# Interface mutations in a nanobody against a DUF1858 protein

The starting design is a 123-residue nanobody modelled against a mostly helical patch of a DUF1858 domain-containing protein from Bacillota.

Target sequence, possibly one domain of the protein: MAKFTPQSLVEDILNNPEAVKVVESLVPGVSKNPMIKMVKKFTLEKLSSLPQANLPKEKLDRLLQELNDKVKD

Starting nanobody: QVQLVETGGGLVQAGGSLRLSCVASGGDSSPVIMGWFRQAPGKERDFVAGIYWSDGSAYYQDSVKGRFTISRDNAKNTVYLQMNSLKPEDTAVYYCKAILRGIRNPSIVYDVWGRGTLVTVSS

Computed backbone of the complex, before any changes:
Amino acid sequence: MAKFTPQSLVEDILNNPEAVKVVESLVPGVSKNPMIKMVKKFTLEKLSSLPQANLPKEKLDRLLQELNDKVKD
Amino acid sequence: QVQLVETGGGLVQAGGSLRLSCVASGGDSSPVIMGWFRQAPGKERDFVAGIYWSDGSAYYQDSVKGRFTISRDNAKNTVYLQMNSLKPEDTAVYYCKAILRGIRNPSIVYDVWGRGTLVTVSS
Repeated sequence: MAKFTPQSLVEDILNNPEAVKVVESLVPGVSKNPMIKMVKKFTLEKLSSLPQANLPKEKLDRLLQELNDKVKD
Repeated sequence: QVQLVETGGGLVQAGGSLRLSCVASGGDSSPVIMGWFRQAPGKERDFVAGIYWSDGSAYYQDSVKGRFTISRDNAKNTVYLQMNSLKPEDTAVYYCKAILRGIRNPSIVYDVWGRGTLVTVSS
């Protein structure tokens, strides 16, 4: 069972410091984007659908793989 | 293409109220989310309140909960911010922010800021 999926919420990432570190390594600066608080209830899939998020499907897939590999539960 | 126009800013005494409005016009589009940010002198632009267009749910920064209310008029692509019990620390330029998607072509996404409206709360 994958801990992180395309249906995971942005806030689930933000509330996990290990996950934030993984996101910053793949999408630098994302945690400091002022919009992040506004979209905290979006799923990662929905966020990926917005071009300004710079999270196309390839990056989303890598992010999910890295999150599930590196973030311990 | 898509423009956000804020109105309702001004000078008000502490404890007073203001109502901000923001109309999204242009393009054949529908909001995904609209909301408000503010920027006080010497500070970064910070989130205040947002409203998700799919279900109308609202979210607030903790410092404004209970004092500010965000609402919308779906038919007019308009968001409102009712600001009550205003404090001097609420003084800032308030910016409307929206993400919209094309109605006839949902692949088109608009990500726009308004020009801002100044709110000054005197003590």

Numbering is sequential along each chain and follows no antibody scheme. The binder's framework residues Phe37 and Phe47, with Ile33 and Lys97 from its binding loops (CDRs), surround target Met38, while framework Asp46 forms a salt bridge with target Lys37. CDR2 lies against target Lys41 and Phe42, and CDR3 reaches target Met35 and Ser49 through Gln52. All structures and binding outcomes here are computed, not measured.

## Tryptophan in place of Lys97

In CDR3, Lys97 rests against target Met35 and Met38. The predicted affinity of the tryptophan candidate comes out behind that of the starting design, which remains the running best. No reliable pose emerges; a rigid ring may not fit where the flexible lysine lies.

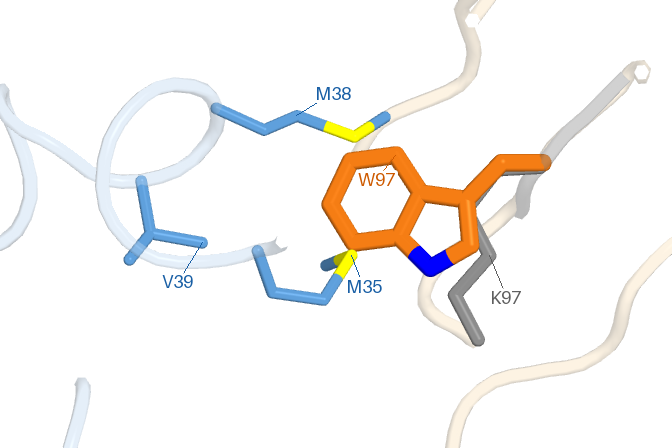
Tryptophan (orange) in place of Lys97 (gray), overlaid on the earlier pose, with target Met35, Met38 and Val39 (blue). Here and below, any dashes link polar atoms that lie close in one sampled model; a bond that most other predictions lack is treated as absent in the text.

## Tryptophan in place of Ile99

Ile99, also in CDR3, touches target Met35 and Leu50. By the model's reckoning, the tryptophan candidate is a stronger binder, and it becomes the running best. The ring keeps those contacts and adds target Gln52 and Ala53, probably burying more nonpolar surface. The pose shifts: the backbone of binder Leu100 gains a hydrogen bond to target Gln52, while binder Tyr52 releases target Lys41.

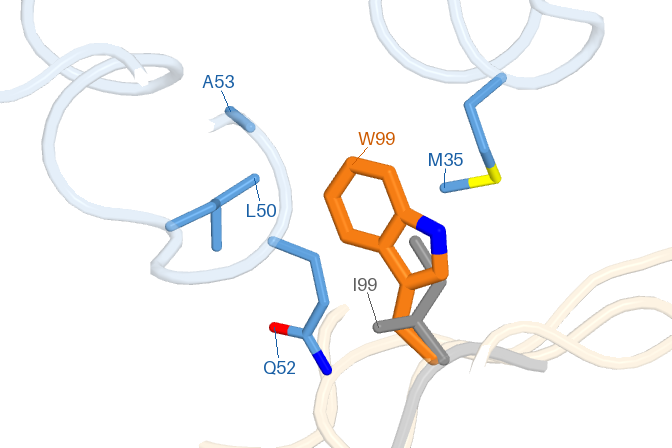
Tryptophan in place of Ile99, with target Met35, Leu50, Gln52 and Ala53.

## Lysine in place of Gly35

Gly35 in CDR1 only grazes target Met38. Lysine here sharply lowers predicted affinity and is dropped. The candidate cannot be placed with confidence, perhaps because a long, charged chain crowds the methionine.

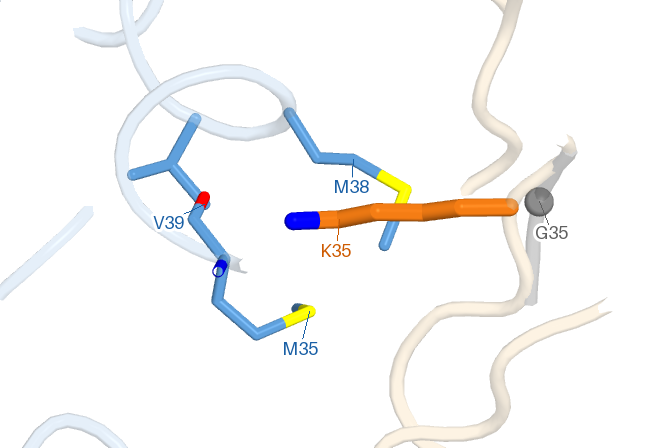
Lysine in place of Gly35, overlaid near target Met35, Met38 and Val39.

## Methionine in place of Trp99

The binder's Trp99 spans target Met35, Leu50, Gln52 and Ala53. Methionine amounts to a downgrade in predicted binding, so tryptophan stays. The new chain reaches target Met35, Met38 and Gln52 but misses Leu50 and Ala53, and binder Lys97 loses target Met35. Nonpolar character alone seems insufficient without the ring's breadth.

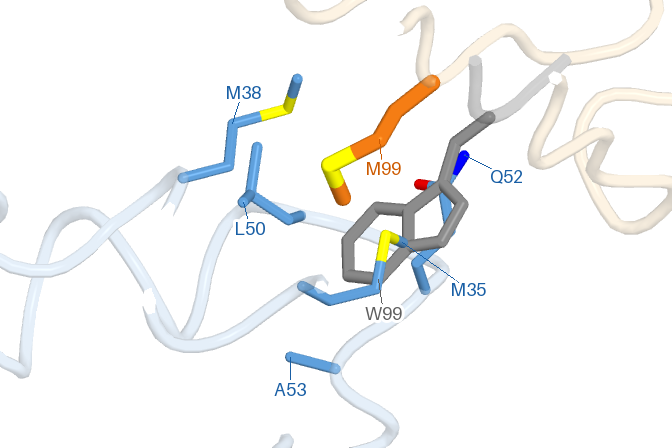
Methionine in place of Trp99, with target Met35, Met38, Leu50 and Gln52.

## Isoleucine in place of Gly50

Gly50 in CDR2 makes marginal contact with target Met38. With isoleucine, the modelled complex seems far more loosely bound, and glycine is kept. There is no dependable pose, but the absence of a side chain may be what leaves room for the methionine.

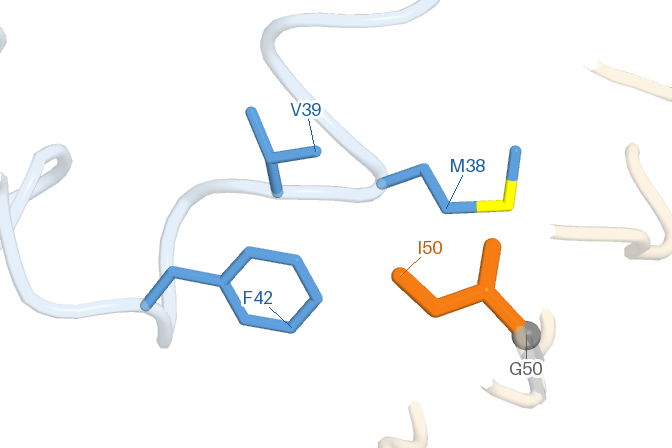
Isoleucine in place of Gly50, overlaid near target Met38, Val39 and Phe42.

## Glutamine in place of Trp99

This mutation exchanges the ring lying on target Met35, Leu50, Gln52 and Ala53 for an amide. The candidate's predicted affinity, set against the running best, comes out far behind. Its placement is uncertain; a smaller, polar group probably covers this largely nonpolar patch poorly.

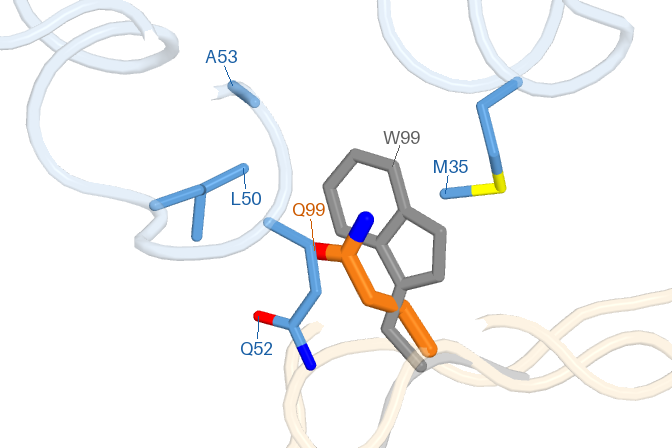
Glutamine in place of Trp99, overlaid near target Met35, Leu50, Gln52 and Ala53.

## Histidine in place of Trp99

Histidine offers a different aromatic ring where Trp99 bridges target Met35 and Leu50. By the model's reckoning, this candidate binds far more weakly than the running best. It finds no convincing pose, suggesting that aromaticity cannot replace tryptophan's size and hydrophobicity.

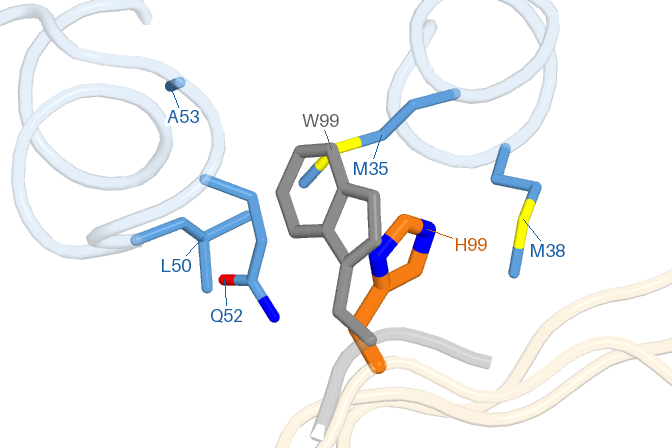
Histidine in place of Trp99, with target Met35, Met38, Leu50 and Gln52.

## Methionine in place of Ile33

In the running best, Ile33 of CDR1 contacts target Met35, Met38 and Phe42. Methionine greatly lowers computed affinity, and isoleucine stays. The new contacts cannot be assigned reliably, though the compact, branched isoleucine may fit better than a longer, flexible chain.

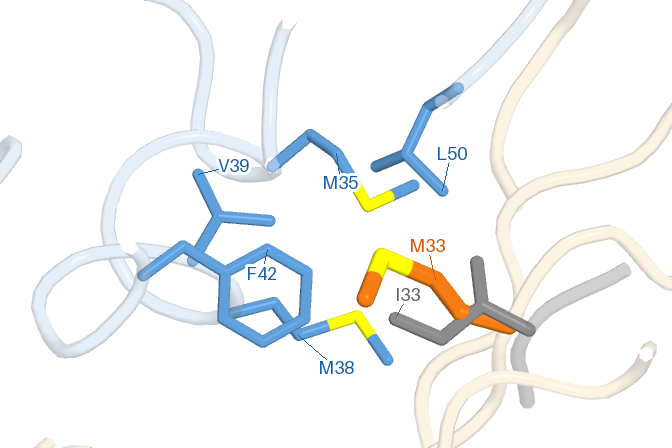
Methionine in place of Ile33, with target Met35, Met38 and Phe42.

## Isoleucine in place of Tyr59

Tyr59 in CDR2 leans on target Lys41 and Phe42. Isoleucine is an upgrade to predicted binding and joins Trp99 in the running best. It lies against target Lys40 and Lys41, plausibly along their hydrocarbon stems. Binder Tyr52 gains hydrogen bonds to the backbone of target Met38 and Lys41, and binder Phe37 picks up target Met35, although binder Arg101 leaves target Pro51.

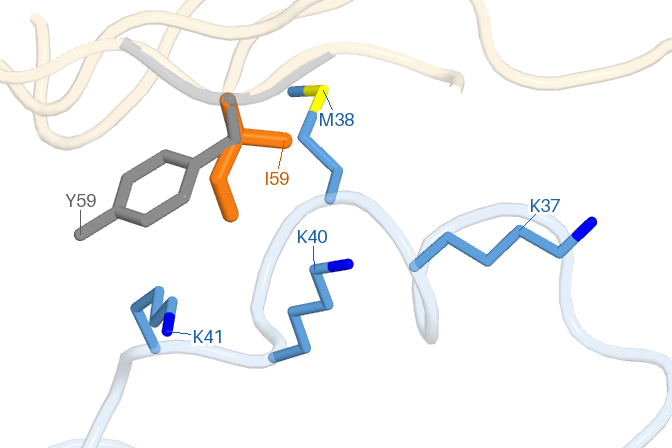
Isoleucine in place of Tyr59, with target Lys37, Met38, Lys40 and Lys41.

## Serine in place of Asp111

Asp111 in CDR3 now only brushes target Gln52. With serine, the modelled complex seems much more loosely bound, so aspartate remains. No trustworthy pose results, and so faint a contact does not explain the loss. Aspartate might help shape the loop.

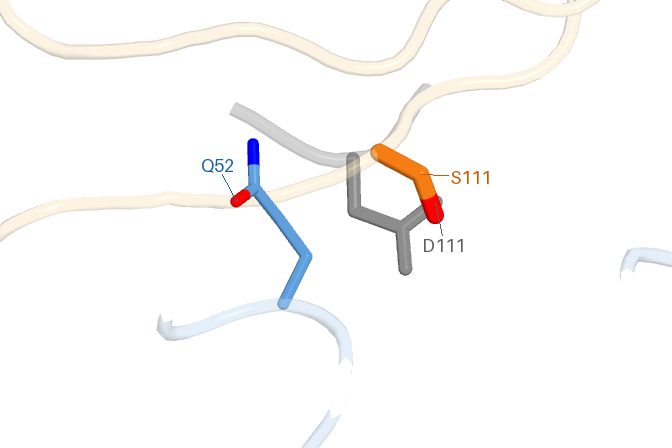
Serine in place of Asp111, overlaid near target Gln52.

## Asparagine in place of Ile59

The binder's Ile59 sits against target Lys40 and Lys41. The asparagine candidate's predicted affinity comes out behind the running best. Asparagine retains only target Lys40. Binder Tyr52 trades its bonds to the target backbone for one to target Lys46, and binder Phe37 loses target Met35. A compact nonpolar group appears to seat CDR2 better.

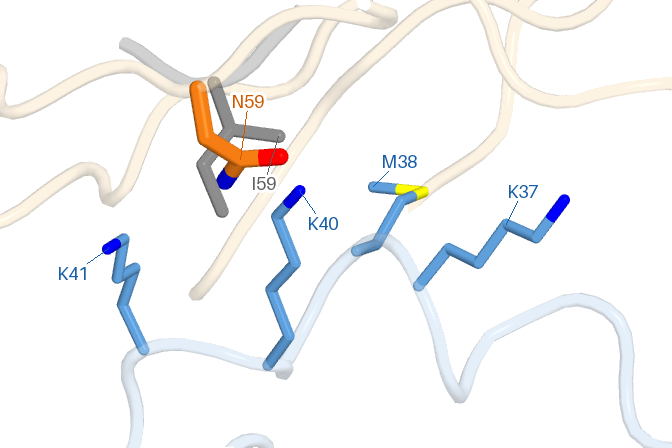
Asparagine in place of Ile59, with target Lys40 and Lys41.

## Isoleucine in place of Trp99

This mutation restores the original residue where Trp99 now touches target Val39 and Leu47 as well as Met35, Leu50, Gln52 and Ala53. The model rates the candidate a far weaker binder than the running best. Isoleucine holds only target Met35 and Gln52, apparently lacking the ring's reach, and binder Tyr110 loses its backbone hydrogen bond to target Gln52.

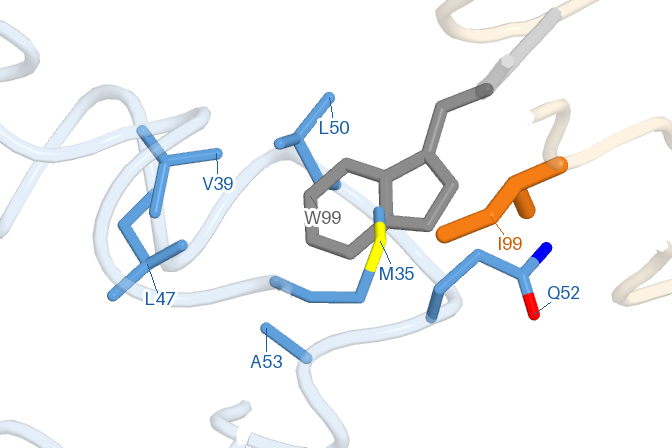
Isoleucine in place of Trp99, with target Met35, Val39, Leu47 and Gln52.

## Valine in place of Trp99

Valine puts a short, branched chain where Trp99 extends from target Met35 to Ala53. It lowers predicted affinity, and tryptophan stays. Valine touches only target Leu50, probably leaving the patch underfilled. Binder Val32 loses target Leu50, while binder Leu100 and Val109 lose their interactions with target Gln52.

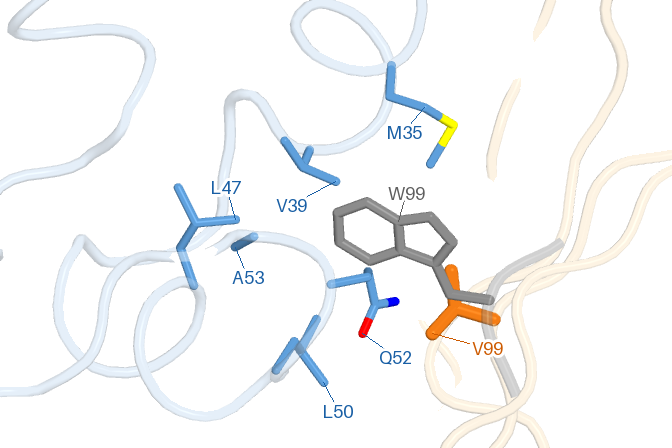
Valine in place of Trp99, with target Met35, Val39, Leu47 and Leu50.

## Phenylalanine in place of Tyr52

Tyr52 in CDR2 hydrogen-bonds to the backbone of target Met38 and Lys41 and rests on target Lys41 and Phe42. Phenylalanine is a large downgrade to predicted binding and is discarded. The pose shifts, taking the ring to target Leu50 and separating binder Ile33 from target Phe42. The missing hydroxyl likely provided a polar anchor.

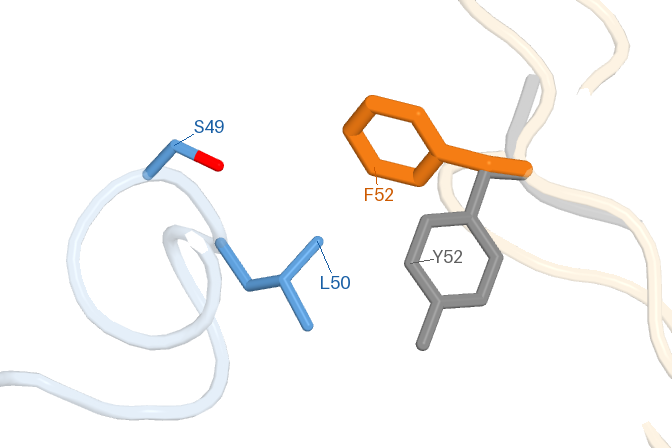
Phenylalanine in place of Tyr52, with target Ser49 and Leu50.

## Aspartate in place of Tyr52

Here a short acid replaces the tyrosine that bonds to the target backbone and contacts target Lys41 and Phe42. With aspartate, the modelled complex seems more tightly bound, and the running best now carries Asp52, Ile59 and Trp99. Aspartate forms a salt bridge with target Lys46, which plausibly more than repays the lost tyrosine contacts.

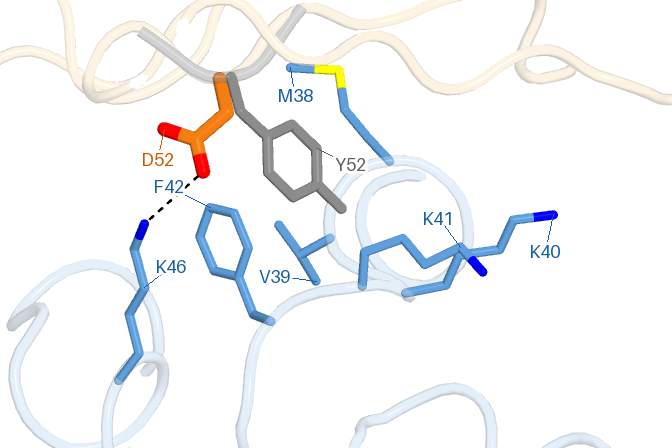
Aspartate in place of Tyr52, with target Met38, Lys41, Phe42 and Lys46.

## Lysine in place of Val109

Val109 in CDR3 covers target Pro51 and Gln52. Set against the running best, the lysine candidate's computed affinity comes out behind. Lysine keeps those contacts and adds a hydrogen bond to the backbone of target Pro51, but binder Trp99 loses target Val39. The added bond may not offset a less well seated tryptophan.

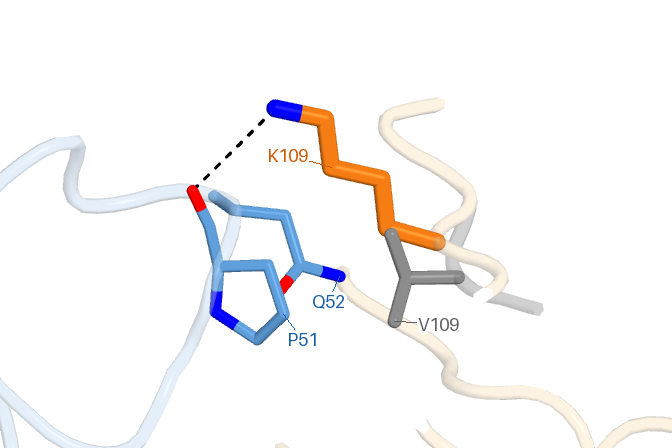
Lysine in place of Val109, with target Pro51 and Gln52.

## Serine in place of Arg101

Arg101 in CDR3 now skims target Ser49 and Leu50. By the model's reckoning, the serine candidate binds about as well as the running best, which keeps arginine. Serine makes no consistent target contact, suggesting that this side chain contributes little.

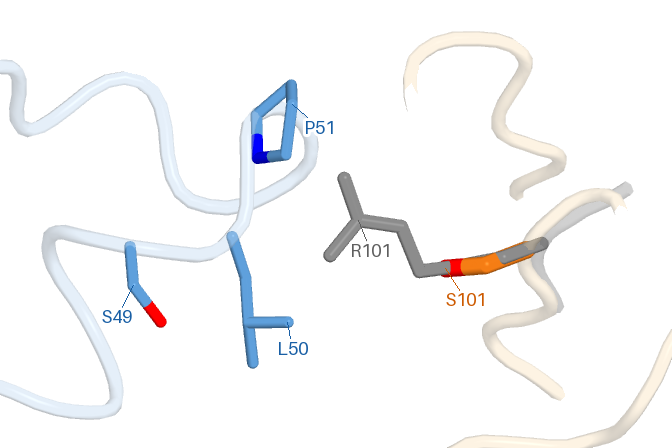
Serine in place of Arg101, with target Ser49, Leu50 and Pro51.

## Tryptophan in place of Asp52

The binder's Asp52 pairs with target Lys46. Tryptophan lowers predicted affinity steeply, so aspartate stays. The ring meets target Phe42, Lys46 and Leu50, but the salt bridge disappears, binder Val32 loses target Leu50, and binder Trp99 loses target Val39 and Leu47. Both the lost charge and displaced neighbors probably contribute.

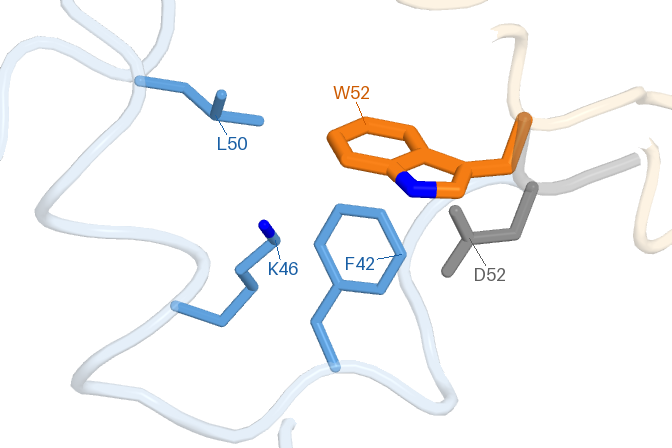
Tryptophan in place of Asp52, with target Phe42, Lys46 and Leu50.

## Glutamine in place of Trp99, alongside Asp52 and Ile59

In this background, Trp99 contacts target Met35, Val39, Leu47, Leu50, Gln52 and Ala53. Glutamine is again a large downgrade to predicted binding and is not kept. No pose is well supported, and the CDR2 mutations apparently cannot compensate for losing the ring.

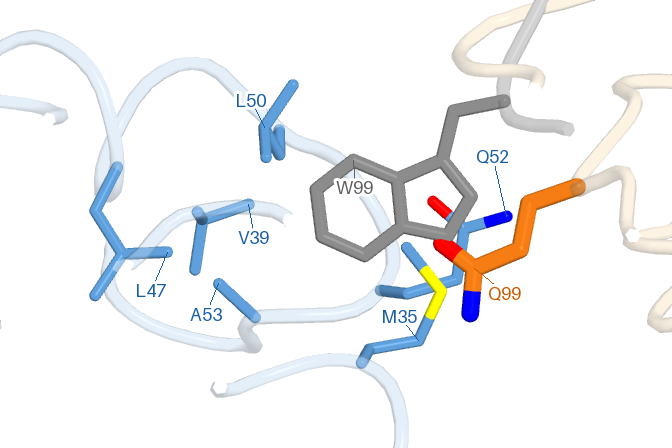
Glutamine in place of Trp99, with target Met35, Val39, Leu47 and Leu50.

## The design with Asp52, Ile59 and Trp99

The best design overall carries aspartate in place of Tyr52, isoleucine in place of Tyr59 and tryptophan in place of Ile99. Its predicted binding is far better than that of the starting design, and its modelled interface is moderately confident.

Final nanobody: QVQLVETGGGLVQAGGSLRLSCVASGGDSSPVIMGWFRQAPGKERDFVAGIDWSDGSAIYQDSVKGRFTISRDNAKNTVYLQMNSLKPEDTAVYYCKAWLRGIRNPSIVYDVWGRGTLVTVSS

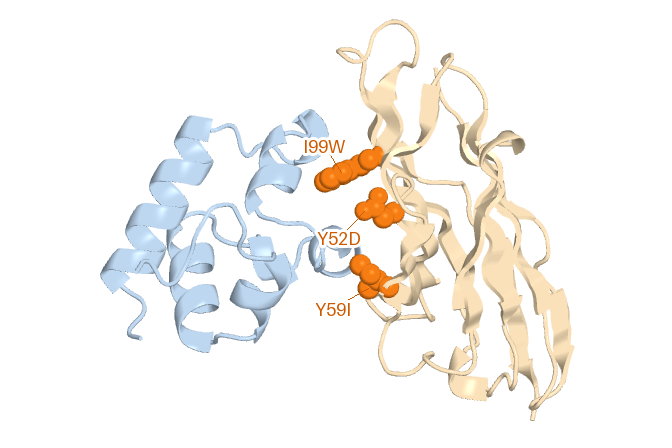
The final complex, with the target pale blue, the binder pale orange and binder Asp52, Ile59 and Trp99 as orange spheres.

## What this target wants from a binder

The predictions favor a large, mostly nonpolar ring at binder position 99, covering target Met35, Val39, Leu47 and Leu50. Every smaller or more polar residue tried there trails tryptophan. In CDR2, they favor aspartate at 52 to pair with target Lys46, and isoleucine at 59 against target Lys40 and Lys41. At binder position 52, phenylalanine and tryptophan, which lack a side-chain oxygen, fare poorly.

Around target Met38, the predictions favor keeping binder Ile33 and Lys97 and avoiding bulk at binder Gly35 and Gly50. In CDR3, they prefer valine to lysine at 109 and aspartate to serine at 111, while position 101 tolerates serine. Framework Phe37, Asp46, Phe47 and Trp113 meet the target helix bearing Pro34, Lys37 and Met38, and the backbones of binder Leu100 and Tyr110 hydrogen-bond to target Gln52, although no candidate tests these positions.